Researcher: The target is an HPt domain-containing protein from Pseudoalteromonas, and the site is a mostly helical surface.

Target sequence: MDISNLDRLQVLNEQVMHELLGDDESEINNFRQQFLQQAKSSLQKIASFYREQQFKQIKDEAHYLKTSAKAIGAERCAYYLQQLEDASLALDKAQCKNHIQSLSNEIKGVFRACSTQK

Starting nanobody: EVQLVESGGGVVQPGGSLRLSCAASGFLSIPGNSYWYRQAAGIERELIARISSSGKLYYVDSVKGRFTISRDNSENTMYLQMNSLRAEDTGLYYCAKFGYLPGGEIFAIIWGQGTLVTVSS

Co-folded model of the target and the binder:
Amino acid sequence: MDISNLDRLQVLNEQVMHELLGDDESEINNFRQQFLQQAKSSLQKIASFYREQQFKQIKDEAHYLKTSAKAIGAERCAYYLQQLEDASLALDKAQCKNHIQSLSNEIKGVFRACSTQK
Amino acid sequence: EVQLVESGGGVVQPGGSLRLSCAASGFLSIPGNSYWYRQAAGIERELIARISSSGKLYYVDSVKGRFTISRDNSENTMYLQMNSLRAEDTGLYYCAKFGYLPGGEIFAIIWGQGTLVTVSS
């Protein structure tokens, strides 16, 4: 996916959770907080796997978190998790590093978006 | 094994009724958000009914007053009662679930294989 397609992706697409849960704002917030907890844990694991060059484990963890990112509408997170999954399968250490950095920044973006919403 | 299995589809005359069942196994037996979708030929899957983990209900306008979603947690089964069926209700009906694993992690929406409903004279 090129950079122009990335610019169309949202930090947090509100419509995704609304379609799954309707107007149940408390449950939507519960899923968002659970994603943030999962994302923090997964990023720590991925960083460790990267330092130890355990590419299969990076791929598996990236895939795991990507499904949750998609479920809550964290589209930019899902993009970089897909890129990280692909780079891991290709054994491309430099791209893995770049995508891990980008993912970390996008997770922070999701956290900020959730903190400013009612 | 983790599955959703639909049953109860069939051929029925206009104005008739059917009751679809969706049996859940594994972690899908845990109460959560449950859905019925339908897919007519040449059309994308359409959400027609939802029951949330807290029991809130949603129905698409075309089925309101005719269809009822319900669940029986003691049997790990969700239902769709379909009354006053019309030709346009013909399609493949899927149940789906979305929620948390036992450890609290989010799982992606999981689909059954579908059960066919045909409304014809």

How do they meet?

Modeller: All structures and effects here are computed, not measured, with each effect resting on how a predicted interface is rated. Numbering is sequential along each chain. The binder's CDR1 and CDR2 loops meet the target between Glu19 and Glu27. In CDR3, Phe98 covers a hydrophobic patch of target Met17, Leu20, Leu21, Phe31 and Ala71.

Researcher: With that as the current lead, how do binder changes Tyr100 to Ser and Gly104 to Asp affect affinity?

Modeller: Predicted affinity falls sharply. In CDR3, Tyr100 lies against target Phe31 and Gln34, while Gly104's backbone hydrogen-bonds to Gln34. The candidate has no reliable pose, so lost packing and lost glycine flexibility are only possible explanations.

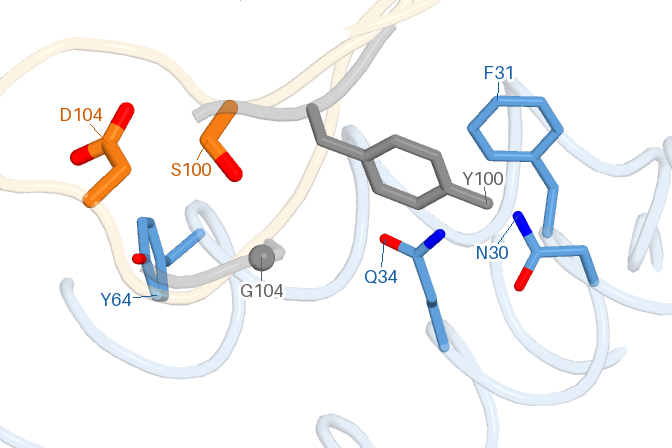
Tyr100 to Ser and Gly104 to Asp, old side chains gray and new orange, near target Phe31 and Gln34 in blue. The close-ups each come from a single predicted structure, whose polar contacts are dashed; the description keeps to bonds found in a majority of the models.

Researcher: Predict target engagement for Tyr35 to Asn with Tyr100 to Ser.

Modeller: Probably unchanged. CDR1's Asn35 loses the hydrogen bond to target Leu20's backbone, but binder Tyr37 supplies one, and Ser100 bonds to target Gln34. These may offset the lost rings.

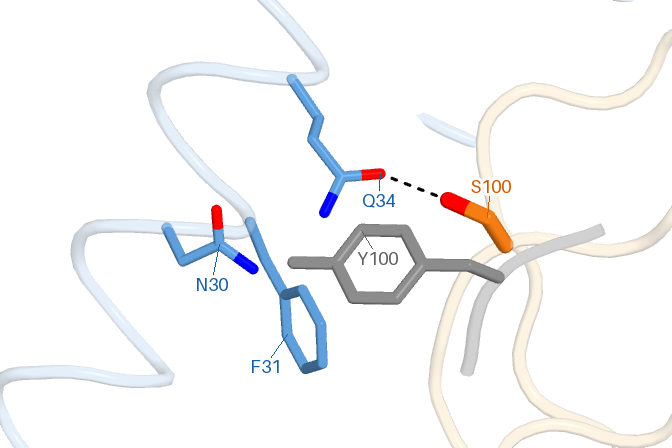
Tyr100 to Ser near target Phe31 and Gln34.

Researcher: True or false: Tyr100 to Ile with Ile106 to Ser costs binding.

Modeller: False; predicted binding improves, and this becomes the current lead. Ile100 still touches target Phe31. CDR3 position 106 trades packing against target Phe31, Gln34 and Phe35 for hydrogen bonds to Thr67, Ser68 and Tyr64's backbone. The binder's framework also gains contacts with target Glu19. Neither change can be credited alone.

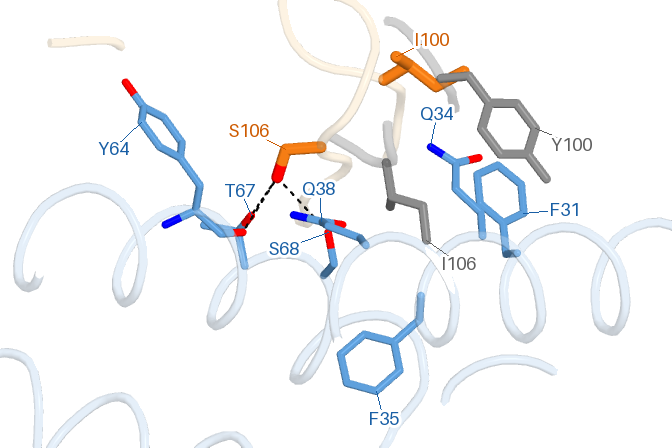
Tyr100 to Ile and Ile106 to Ser near target Phe31, Thr67 and Ser68.

Researcher: Does Phe98 to Trp with Ser106 to Leu make it stickier?

Modeller: No, it is predicted to be far less sticky, with no dependable placement. Tryptophan may crowd the hydrophobic patch, and leucine cannot make serine's side-chain hydrogen bonds.

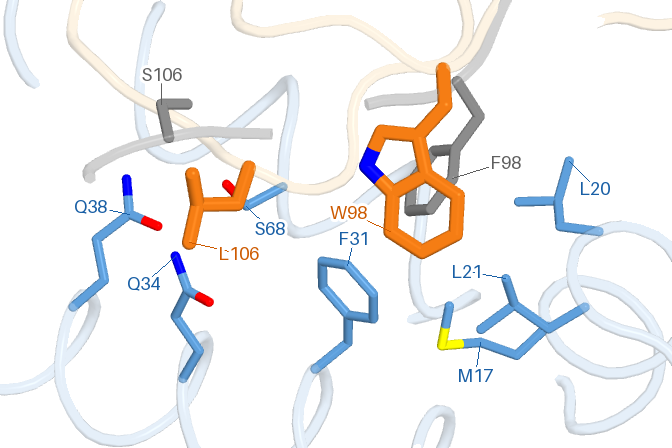
Phe98 to Trp and Ser106 to Leu, overlaid on the earlier pose near target Leu21, Phe31 and Ser68.

Researcher: Which way does Ala108 to Gly move binding?

Modeller: Neither way, in the prediction, so alanine stays. This CDR3 residue only grazes target Thr67, as does glycine, suggesting its methyl contributes little.

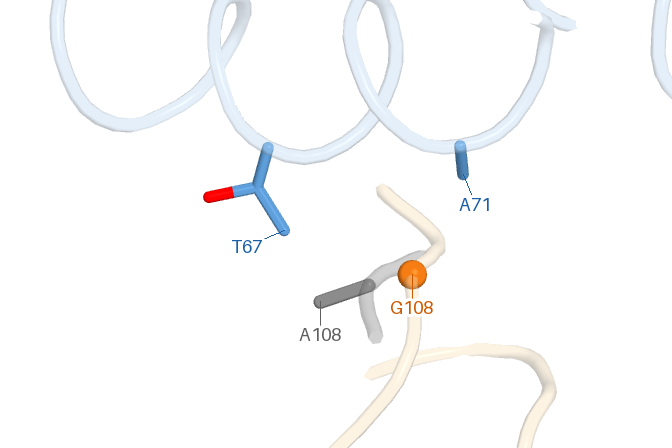
Ala108 to Gly near target Thr67 and Ala71.

Researcher: How does Phe107 to Tyr with Ala108 to Gln compare with the current lead?

Modeller: Modelled binding is much weaker, and the pose uncertain. CDR3's Phe107 nestles among target Phe31, Phe35, Ala71 and Ile72, where an added hydroxyl may be costly to bury. The larger glutamine could also interfere.

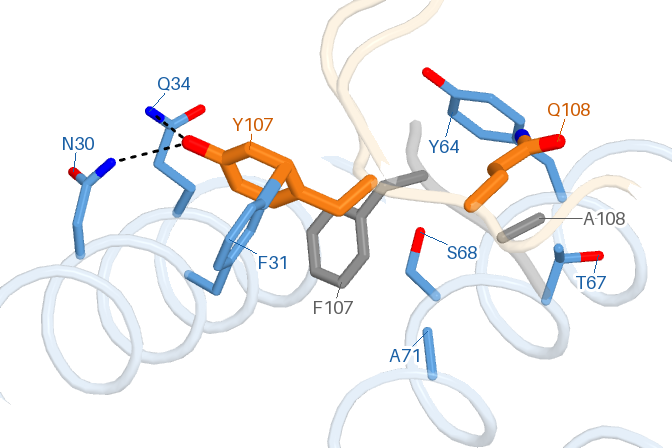
Phe107 to Tyr and Ala108 to Gln near target Phe31, Thr67 and Ala71.

Researcher: Evaluate Phe107 to Lys with Ile109 to Trp.

Modeller: Computed affinity drops steeply, and no convincing complex forms. Lysine would bring charge into Phe107's nonpolar surroundings, while tryptophan adds bulk where CDR3's Ile109 meets target Leu20. Either could be responsible.

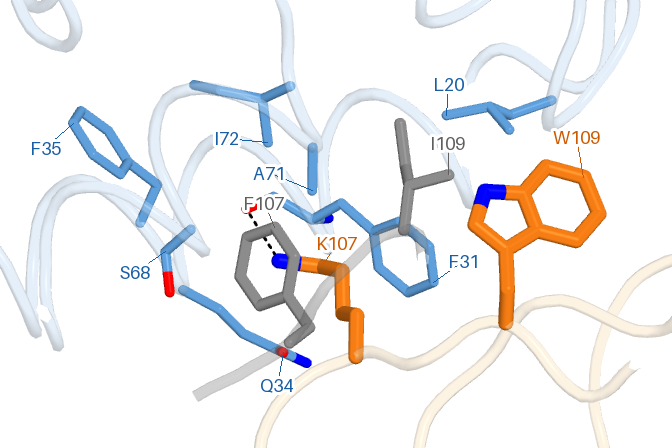
Phe107 to Lys and Ile109 to Trp near target Leu20, Phe31 and Phe35.

Researcher: What would Ser106 to Tyr do to engagement?

Modeller: The prediction is stronger engagement, making this the current lead. Serine's bonds give way to a ring resting against target Gln38, Tyr64 and Leu65, with hydrogen bonds to Ser42 and Glu61. Tyrosine apparently offers both a broad packing surface and the reach to find polar partners.

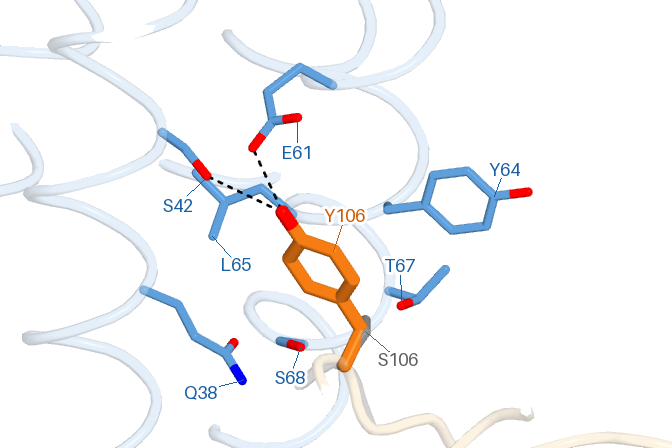
Ser106 to Tyr near target Gln38, Ser42, Glu61 and Tyr64.

Researcher: True or false: Phe98 to Leu with Tyr106 to Pro loses binding.

Modeller: True, as modelled. Leu98 keeps target Leu21 and Phe31 but misses the rest of the patch. Pro106 retains only target Gln38, and neighbouring binder Phe107 loses backbone bonds to target Thr67 and Ser68, perhaps because proline constrains the loop.

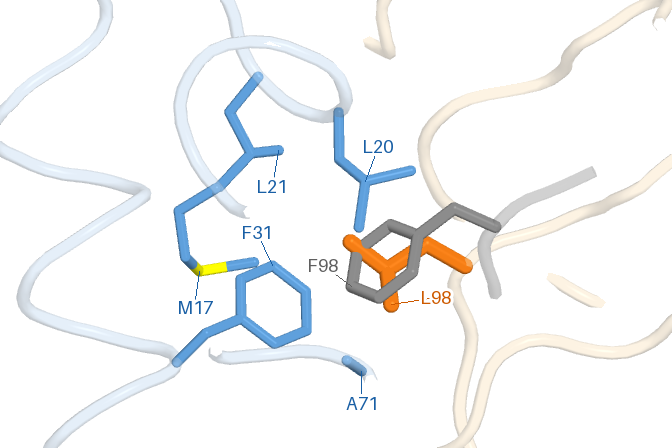
Phe98 to Leu near target Met17, Leu21 and Phe31.

Researcher: Is Tyr35 to Trp with Glu105 to Thr stickier?

Modeller: No, far less sticky by prediction. Trp35 touches target Leu20 but loses the bond to its backbone, and binder Tyr37 and Leu47 lose target Glu19. In CDR3, Thr105 keeps a backbone bond to target Gln38 but not Gln34. The larger ring may displace the framework.

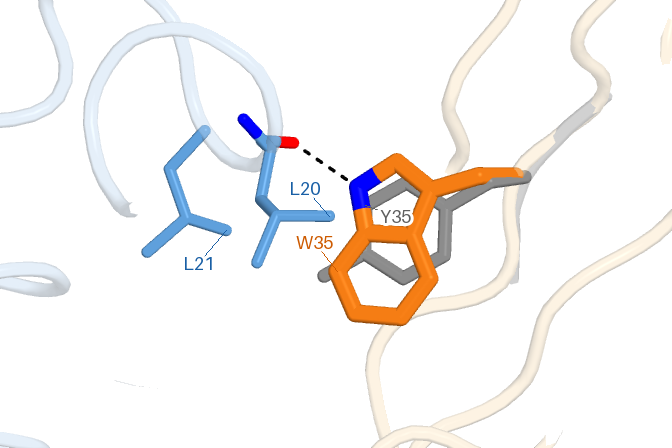
Tyr35 to Trp near target Leu20 and Leu21, with the old binder overlaid on the new pose.

Researcher: In which direction does binding go for Asn33 to Leu with Tyr106 to Val?

Modeller: Steeply downward in the prediction, leaving no trustworthy pose. CDR1's Asn33 bonds to target Leu20's backbone, which leucine's side chain cannot do, and valine probably falls short of Tyr106's partners.

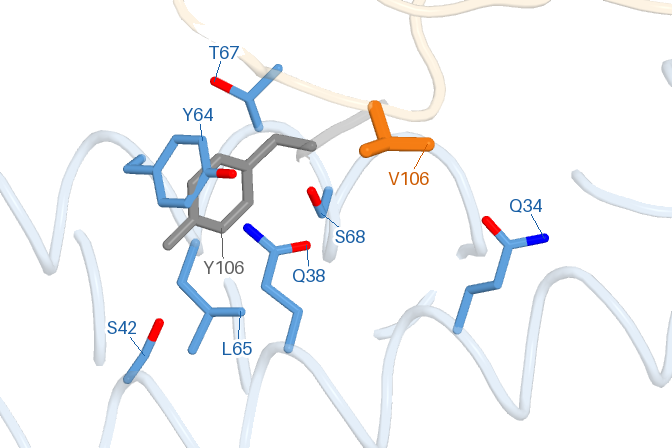
Tyr106 to Val near target Gln38, Ser42 and Tyr64.

Researcher: Compare Ile109 to Trp alone with the current lead.

Modeller: It is expected to bind far more weakly, and cannot be placed reliably. The space beside target Leu20 seems too small for tryptophan. This change might therefore explain the earlier loss when paired with Lys107.

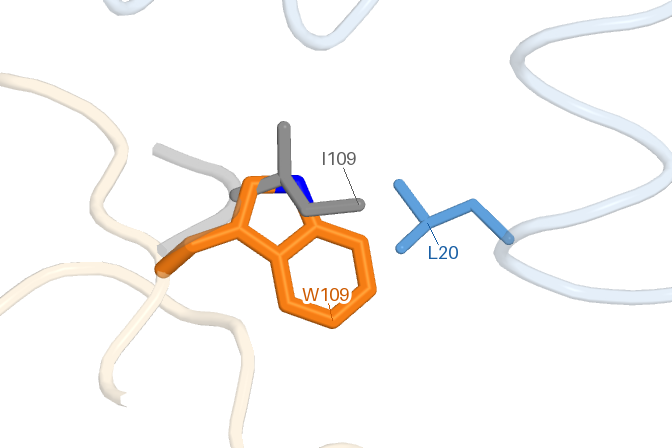
Ile109 to Trp beside target Leu20.

Researcher: What effect do Tyr35 to Ile and Glu105 to Gln have on affinity?

Modeller: Predicted affinity decreases. Ile35 contacts target Leu20 without the hydrogen bond, and Gln105 only brushes target Gln34 and Gln38, losing both backbone bonds. Either loss could matter.

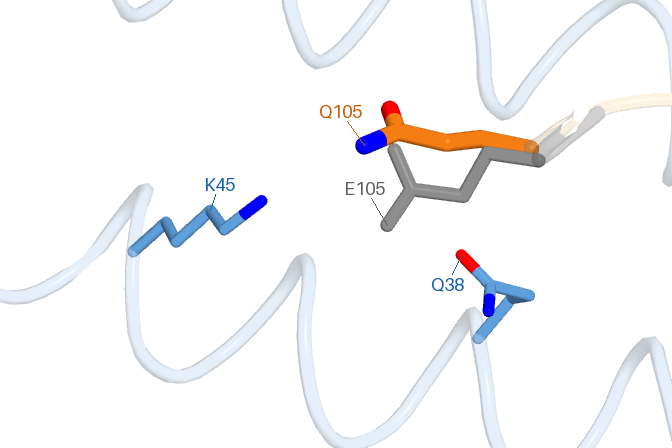
Glu105 to Gln near target Gln38 and Lys45.

Researcher: Predict engagement for Arg50 to His with Tyr106 to Gln.

Modeller: Much weaker engagement is expected, with the pose unresolved. CDR2's Arg50 bonds to target Glu19's backbone, which the shorter histidine may miss, and glutamine lacks Tyr106's aromatic surface.

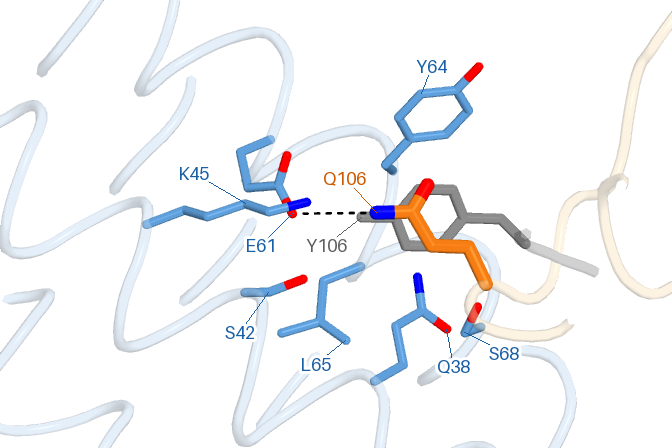
Tyr106 to Gln near target Gln38, Glu61 and Tyr64.

Researcher: True or false: Asn33 to Tyr costs binding.

Modeller: False; modelled binding is retained, and the current lead stands. Packing against target Leu21 replaces the bond to Leu20's backbone, apparently an even trade.

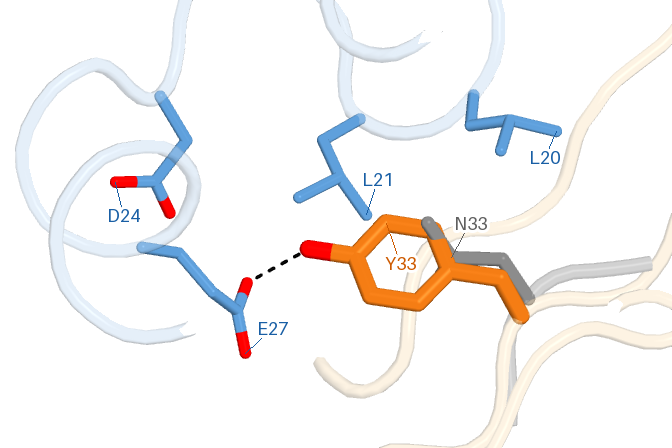
Asn33 to Tyr near target Leu20 and Leu21.

Researcher: Does Asn33 to Tyr with Ile109 to Val make it stickier?

Modeller: Yes, by prediction, and both changes enter the current lead. Tyr33 again meets target Leu21, while Val109 still touches target Leu20. Since Tyr33 alone is neutral, valine seems to help, at least alongside it. The contacts don't explain why; binder Phe98 even loses target Met17 and Leu20.

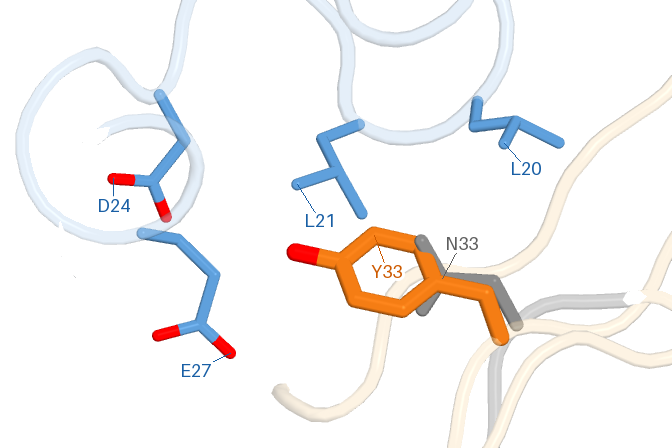
Asn33 to Tyr near target Leu21, Asp24 and Glu27.

Researcher: Evaluate Gly32 to Glu with Ile100 to Tyr.

Modeller: Computed affinity increases, so this becomes the current lead. Ile100 has no consistent contact by now, whereas the restored tyrosine lies against target Phe31 and Gln34. Binder Pro31, Phe98 and Leu101 gain packing too. Tyrosine is the likelier contributor, since CDR1 position 32 makes no stable contact either way, but neither change is isolated.

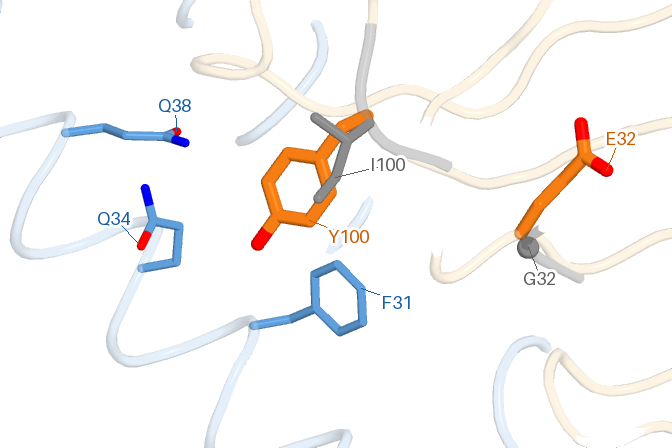
Ile100 to Tyr and Gly32 to Glu, with target Phe31, Gln34 and Gln38.

Researcher: How does Glu105 to Ser with Tyr106 to Arg compare?

Modeller: It is predicted to bind more weakly. Ser105 loses the salt bridge Glu105 now makes with target Lys45. Arg106 pairs with target Glu61, but packs less widely and sits near the positive Lys45, which may offset that attraction.

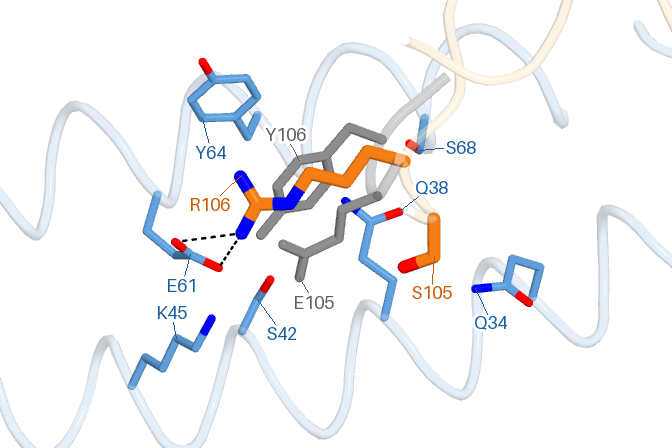
Glu105 to Ser and Tyr106 to Arg near target Lys45, Glu61 and Tyr64.

Researcher: Which candidate is best overall?

Modeller: The one carrying Glu32, Tyr33, Tyr106 and Val109, with Tyr100 restored. Its confidently predicted interface ranks far above the start.

Final sequence: EVQLVESGGGVVQPGGSLRLSCAASGFLSIPEYSYWYRQAAGIERELIARISSSGKLYYVDSVKGRFTISRDNSENTMYLQMNSLRAEDTGLYYCAKFGYLPGGEYFAVIWGQGTLVTVSS

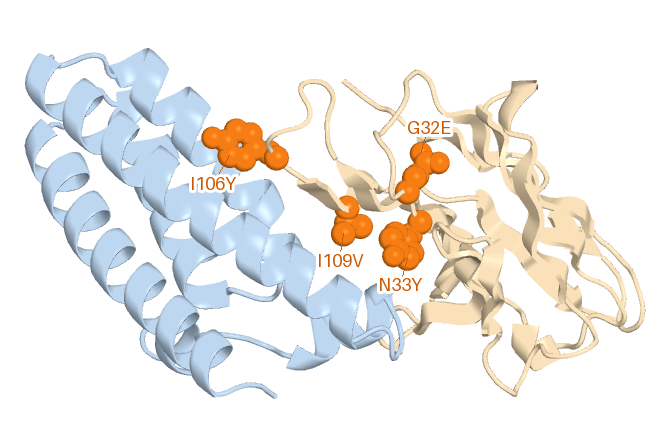
The final complex, target pale blue and binder pale orange, with side chains differing from the start as orange spheres.

Researcher: What does this target want from a binder?

Modeller: The predictions favor aromatic packing from binder Phe98, Tyr100 and Phe107 around target Phe31, plus a tyrosine at binder 106 reaching target Ser42 and Glu61. Beside target Leu20, they favor a compact aliphatic residue at binder 109 and a hydrogen-bond donor such as Tyr35. Binder Glu105 complements target Lys45, while binder positions 33 and 108 allow some variation.

They most clearly disfavor tryptophan at 109. Resizing Phe98, adding polarity at 107 and replacing Tyr106 also look unfavorable, though that evidence comes from paired changes.